Side-chain swaps in a nanobody against a cytochrome c biogenesis protein

The binder covered a surface of strands and loops on the cytochrome c biogenesis protein of Flavivirga eckloniae. Prolines, aromatic rings and other nonpolar side chains made up much of this patch, with polar and acidic residues alongside.

Target sequence: MLWFFIFGLQTVVAQMHKPVTWRTSVVQISDTEFDLIATSAIKIKWHMYSQQVPENGPQPTVFSFIKSNDFELVDTPREVGGKTKYDPVFDMRITYFERKAVFKQRIKIKNGNGFNVKGKVAFMACDDVRCIPPKYVDLRFDVPAISTETVVKVNTH

Starting nanobody: EVQLVESGGGQVETGGSLRLSCQASGSLDSIEIMAWFRQRPGKEREFVATIRSKRNATTYGSSVKGRFTISRDNAKSTVYLQMNSLKPEDTAVYYCYAWYDNEMSWGQGTQVTVSS

The predicted pose of the binder on its target:
């Protein structure tokens, strides 16, 4: 009884230092194109800035990808949603995300063999009073191998 | 990679002033953002001030606005933080930061101690 109580208190105290976390996924769009998807989870009271911010605003979210002979980038990452609101730390209106942000980088593959894409995201996040420092998070995207025969064979029974 | 060296930290009484300097290894015109962050005892590192190369646009954290001034001297490749009306809660390690060509650089920090 007492041992579980002590453990529970320690767990609550230890979990307060990462307001933004990231995950990645890959979605096939066509025979030759995929979306590399980076999704952030943003804690309550925090917000993370758009890739597009005012000239005198915070550091924007920026993606970079390691080049490879396996693929080419198509345009820049697209972001979904975002709201333009007053930011008390920067004293201006800025586009940012709350709860979740989703970014999609289109690629065109150069072969069907499957490969990894390595990248990173630089971002800044604030609550109403303070900001965490800008940081990198390393990103990895696993692009699956494809085959035209595999796509055609669905439900042959 | 841009190298950053802070200086000008020290001990000062409440109400006093200090000026921090951050010398960059390259031209400030090529660095998109220069900034100061600080880490107070037992706290996370927090934003203090920024200056952008374009138009020298500046922004300040709410706790320092009106008391601190960020500026730059391109001839010396140096960014300054003028800190006036210092309070004990300004006691921290102050870090210089640069964002250049999608890369980040941090200085080693300089200690500021404000005594009562």
């Amino acid at each position: 009884m007492l041992w579980f109580f002590i453990f529970g208190l320690q767990t609550v105290v230890a979990q307060m230092h990462k307001p933004v976390t990231w995950r990645t996924s890959v979605v096939q769009i066509s025979d030759t194109e995929f979306d590399l998807i980076a999704t952030s989870a943003i804690k309550i009271k925090w917000h993370m800035y758009s890739q597009q911010v005012p000239e005198n605003g915070p550091q924007p979210t920026v993606f970079s990808f390691i080049k490879s002979n396996d693929f080419e980038l198509v345009d820049t990452p697209r972001e979904v949603g975002g709201k333009t609101k007053y930011d008390p730390v920067f004293d201006m209106r800025i586009t940012y995300f709350e709860r979740k942000a989703v970014f999609k980088q289109r690629i065109k593959i150069k072969n069907g063999n499957g490969f990894n894409v390595k990248g990173k995201v630089a971002f800044m996040a604030c609550d109403d009073v303070r900001c965490i420092p800008p940081k990198y998070v390393d990103l990895r995207f696993d692009v699956p191998a494809i085959s035209t025969e595999t796509v055609v064979k669905v439900n042959t029974h | 990679e841009v190298q950053l060296v802070e200086s000008g930290g020290g001990q000062v009484e409440t109400g006093g002033s200090l000026r921090l300097s951050c010398q960059a290894s390259g031209s400030l015109d090529s660095i998109e953002i220069m900034a100061w962050f600080r880490q107070r005892p037992g706290k996370e590192r927090e934003f203090v001030a920024t200056i952008r190369s374009k138009r020298n646009a500046t922004t300040y954290g709410s706790s320092v606005k009106g008391r601190f001034t960020i500026s730059r001297d391109n001839a010396k490749s140096t960014v300054y933080l003028q800190m006036n009306s210092l309070k004990p809660e300004d006691t921290a390690v102050y870090y210089c930061y640069a964002w250049y060509d999608n890369e980040m650089s941090w200085g080693q920090g300089t200690q500021v101690t404000v005594s009562s």

Residues were numbered sequentially along each chain, not by an antibody scheme. All structures and outcomes here were predictions from modelling, and none was checked by experiment.

At the start, the binder's CDR2 lay against the target loop around E55 and N56, and its CDR3 reached target Q59, V62 and the stretch from P134 to Y136. Framework aromatics met target F90, M124 and P133. Each trial altered the working design, the best one so far, and was compared with it.

Trial 1, the CDR3 swap M104R, was predicted to be severely damaging. The methionine had rested against target A122, P134, K135 and Y136, with a backbone hydrogen bond to Y136. The variant could not be placed reliably on the target, and the swap was dropped. A bulky, positive side chain probably suited this largely nonpolar spot beside a lysine poorly.

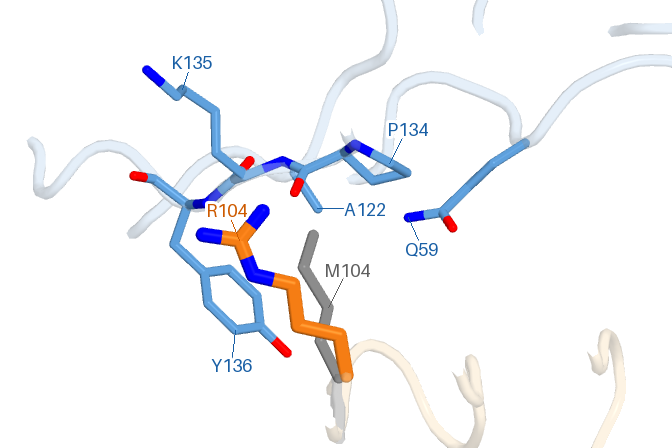
M104R laid onto the earlier design's pose near target A122, P134, K135 and Y136, with the old side chain gray, the new one orange and target residues blue. Only one of the repeated predictions is pictured each time, with dashes for its possible hydrogen bonds; some don't hold up in repeat predictions, and the text doesn't count them.

In trial 2, R52L in CDR2 was computed to be unfavorable. The arginine had touched target E55 and N56 and hydrogen-bonded to the E55 backbone. Leucine's side chain cannot donate such a bond, which may explain why no dependable binding arrangement emerged. Arginine stayed.

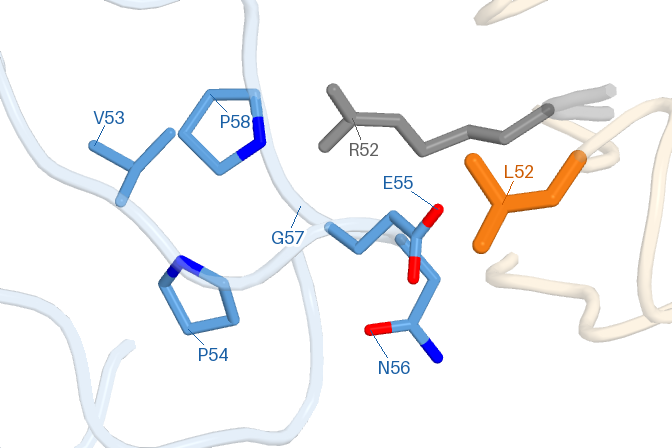
R52L beside the target loop from V53 to P58.

Trial 3 combined W99E and E103Q in CDR3, and the pair was predicted to be highly damaging. Binder W99 had lain against target Q59 and V62, while binder E103 had hydrogen-bonded to target Y136. The modelled complex became uncertain, and both swaps were discarded. Trading a broad ring for a small acid was a plausible cause, but the two effects could not be separated.

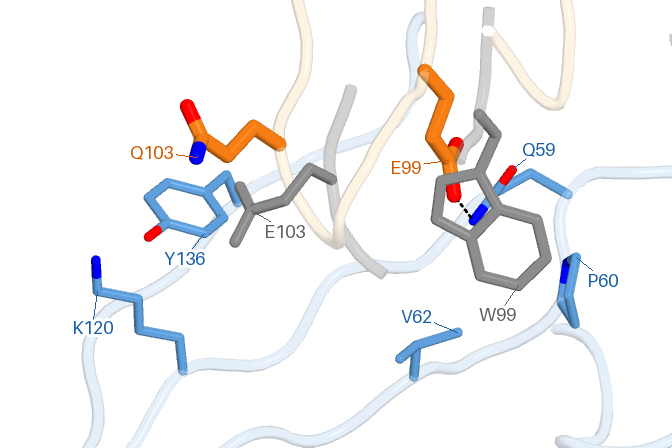
W99E and E103Q with target Q59, V62 and Y136.

W99Y, in trial 4, was computed to be strongly unfavorable. Tyrosine kept an aromatic ring at the position facing target Q59 and V62, yet the binder had no trustworthy placement. The site seemed to need tryptophan's larger surface, and W99 was retained.

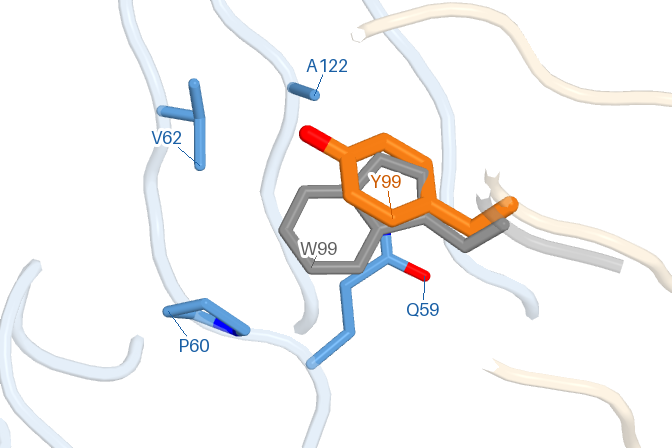
W99Y near target Q59, P60, V62 and A122.

Trial 5 made the CDR3 swap N102K, which was predicted to be advantageous. Like the asparagine, the lysine touched target V62 and formed a backbone hydrogen bond to target Y136. Its longer carbon chain might have covered the valine better, but the unchanged contacts left the gain unexplained. K102 joined the working design.

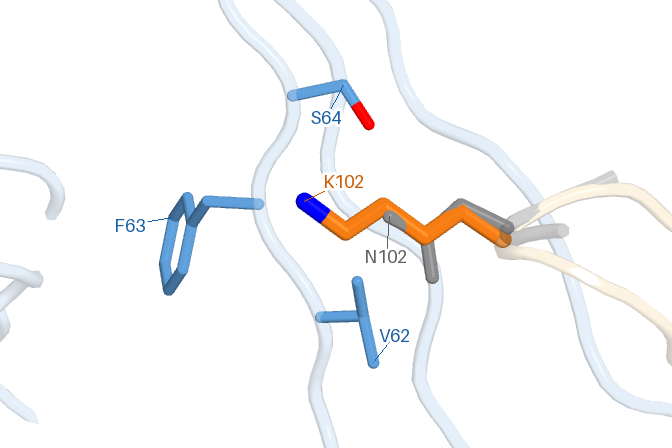
N102K beside target V62, F63 and S64.

For trial 6, the binder's CDR2 swap N56G was predicted to be tolerated, with essentially no change. Neither residue made lasting contact with the target, although binder R52 stopped touching the target's own N56. The swap was not carried forward.

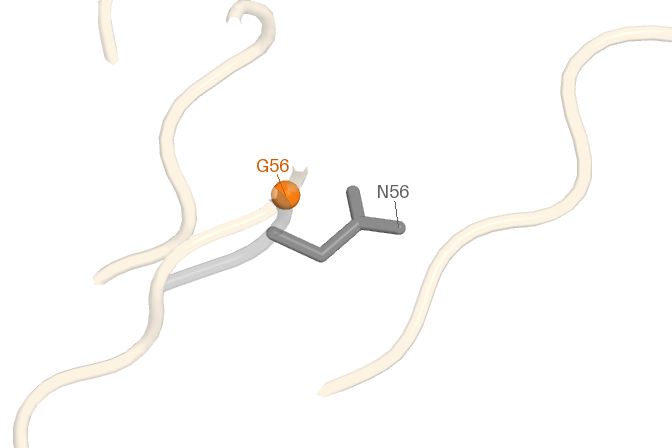
N56G in the binder, with no target residue close enough to be drawn.

Trial 7 paired I33V in CDR1 with R52N in CDR2, a combination computed to be unfavorable. The shorter valine lost isoleucine's contact with target Q59. In the working design, R52 had hydrogen-bonded to the backbone of target E55, G57 and P58, whereas asparagine reached only E55. Binder E44 also lost its bond to the backbone of target H17, though binder F47 gained contact with target F90 and binder K65 a salt bridge to target D91. Either shortened side chain could have been responsible, and neither was kept.

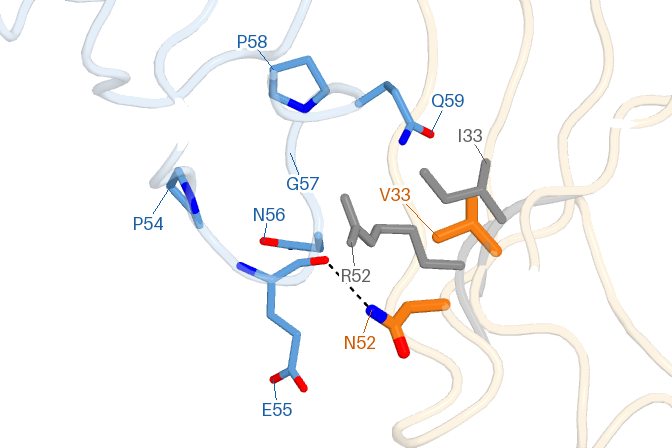
R52N and I33V along the target loop from P54 to Q59.

S53G and R55S, made together in CDR2 in trial 8, were predicted to be advantageous. Position 53 had no persistent target contact before or after. Binder R55 had formed a salt bridge with target E55, and the serine instead sat against that glutamate and hydrogen-bonded to it. Binder F47 gained contact with target F90 and M124, and binder Y97 with target Q59, while binder R52 drew away from target N56 and binder K54 from target E55. A smaller, more flexible CDR2 may have let the aromatics settle closer. Both swaps were adopted, with no way to credit either alone.

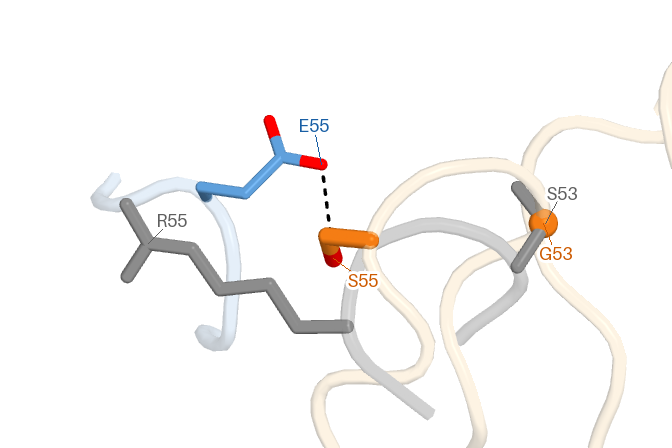
R55S and S53G with target E55.

In trial 9, the CDR3 swap Y100K was computed to be favorable. Neither side chain engaged the target consistently, but nearby binder K102 gained a hydrogen bond to the backbone of target F63. The benefit therefore looked indirect, perhaps a small shift in the loop. K100 entered the working design.

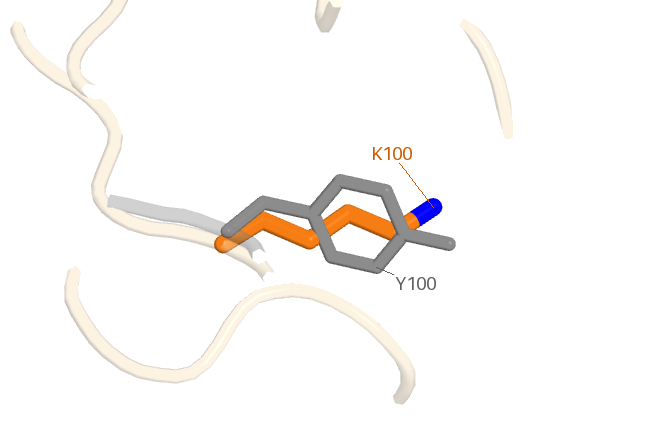
Y100K in the binder, with no target residue near enough to be drawn.

R52Y, the swap in trial 10, was predicted to be damaging. Arginine's hydrogen bonds to the backbone of target E55 and P58 gave way to tyrosine's bonds to the backbone of target N56 and G57. Binder S55 gained a bond to target N56, but binder T59 lost its own. The K65 salt bridge to target D91 and the W99 contact with target Y136 also disappeared. Together with the leucine and asparagine results, this suggested that the loop favored arginine's long reach and multiple donor groups. R52 remained.

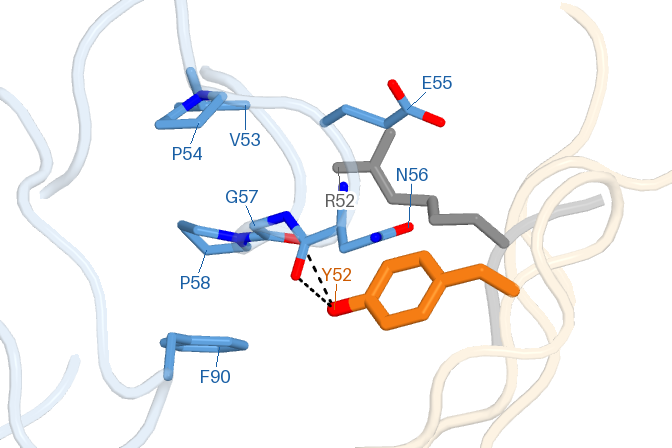
R52Y with target E55, N56, G57, P58 and F90.

Trial 11 joined T59Y in CDR2 to M104E in CDR3 and was computed to be very unfavorable. The threonine had hydrogen-bonded to the backbone of target N56 and touched target F90, while the methionine had occupied its site by target A122 and Y136. No credible complex was obtained, and both swaps were set aside. Crowding by the tyrosine, a charge in the methionine's place, or both could have accounted for it.

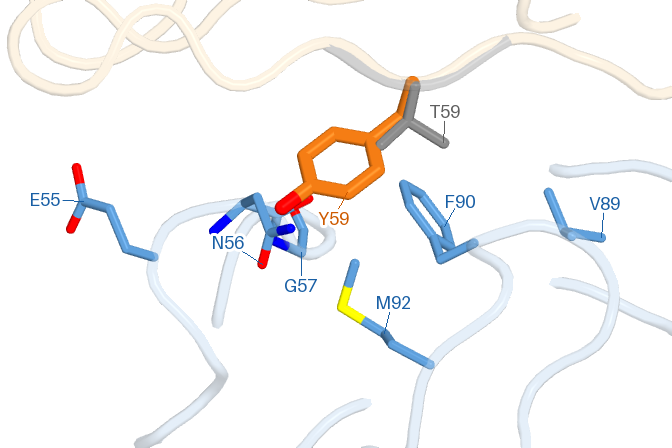
T59Y laid onto the earlier design's pose near target N56, V89, F90 and M92.

Trial 12 repeated W99Y on the updated working design, where it was predicted to be severely damaging. Tryptophan by then spanned target Q59, V62, A122 and Y136, and tyrosine held only Q59. Binder S62 gained a hydrogen bond to the backbone of target V129, but binder K65 lost target D91 and binder K102 lost target F63. The smaller ring apparently could not bridge the site, so tryptophan stayed.

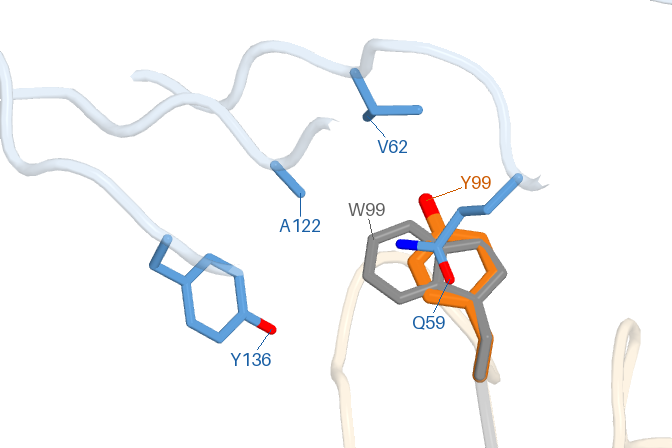
W99Y among target Q59, V62, A122 and Y136.

The CDR2 swap A57I in trial 13 was computed to be unfavorable. Alanine had touched target N56, and isoleucine reached target E55 as well. Farther away, however, binder E44 lost contact with target M16, and binder K102 lost its bond to target F63. The added bulk may have tilted the binder, and the swap was left out.

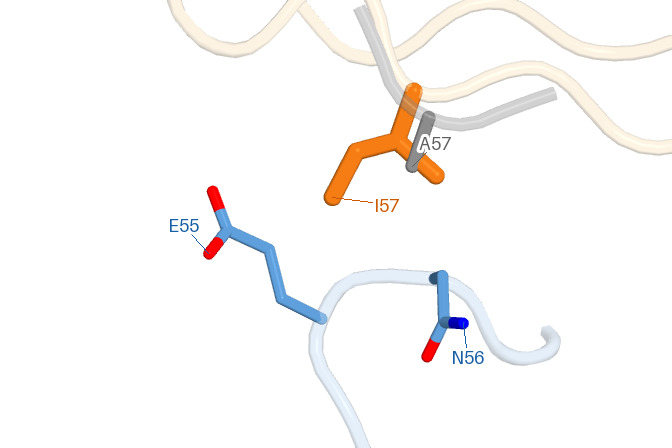
A57I beside target E55 and N56.

In trial 14, M104T was predicted to be highly damaging. Without the methionine against target A122, P134, K135 and Y136, the binder's position again became uncertain. Threonine is uncharged, so charge alone could not explain the losses at this position. The site more likely needed a long, flexible, nonpolar side chain, and M104 was kept.

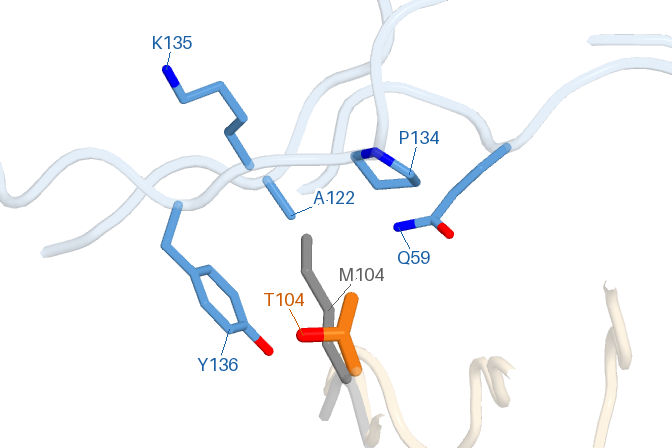
M104T laid onto the earlier design's pose near target A122, P134, K135 and Y136.

T59S in CDR2, trial 15, was computed to be favorable. Serine preserved the hydrogen bond to the backbone of target N56 and the contact with target F90. Binder F37 additionally met target M124, and binder A57 met target E55. Removing a methyl group may have allowed a closer fit, and the swap was adopted.

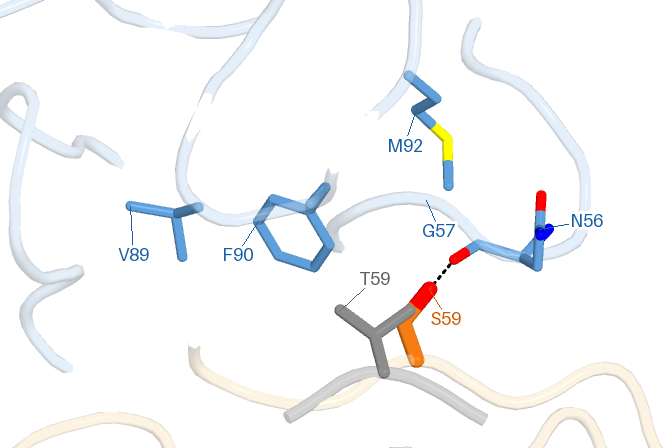
T59S near target N56, G57, V89 and F90.

The best design overall carried S53G, R55S, T59S, Y100K and N102K. It was predicted to be far better than the starting nanobody, and its interface was modelled with confidence.

Final nanobody: EVQLVESGGGQVETGGSLRLSCQASGSLDSIEIMAWFRQRPGKEREFVATIRGKSNATSYGSSVKGRFTISRDNAKSTVYLQMNSLKPEDTAVYYCYAWKDKEMSWGQGTQVTVSS

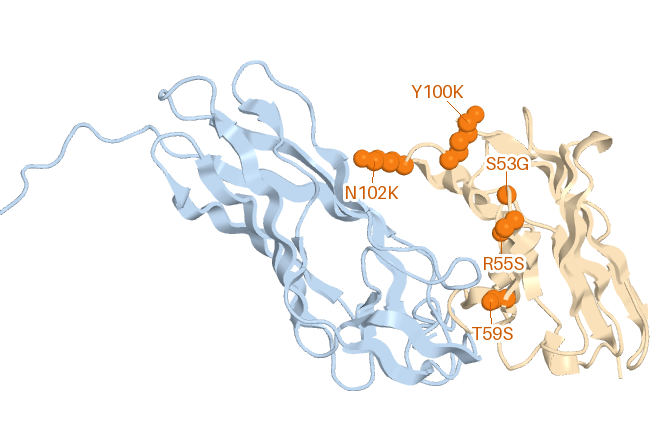
The whole final complex, with the target pale blue, the binder pale orange and side chains that differ from the start as orange spheres.

The predictions favored a binder with large nonpolar side chains in CDR3: W99 across target Q59, V62, A122 and Y136, and M104 against A122 and P134 to Y136. Binder F37, F47, Y97 and W106 covered target F90, M124, P133 and P134, though none was varied. At the target's E55 loop, the models preferred arginine at binder position 52 to bond with the backbone, surrounded by small residues: A57, S59 and the jointly tested G53 and S55. Lysine was favored at binder positions 100 and 102. The swaps to avoid, on these predictions, were a smaller ring at 99, a charged or short polar residue at 104, replacement of R52, and added bulk at 57.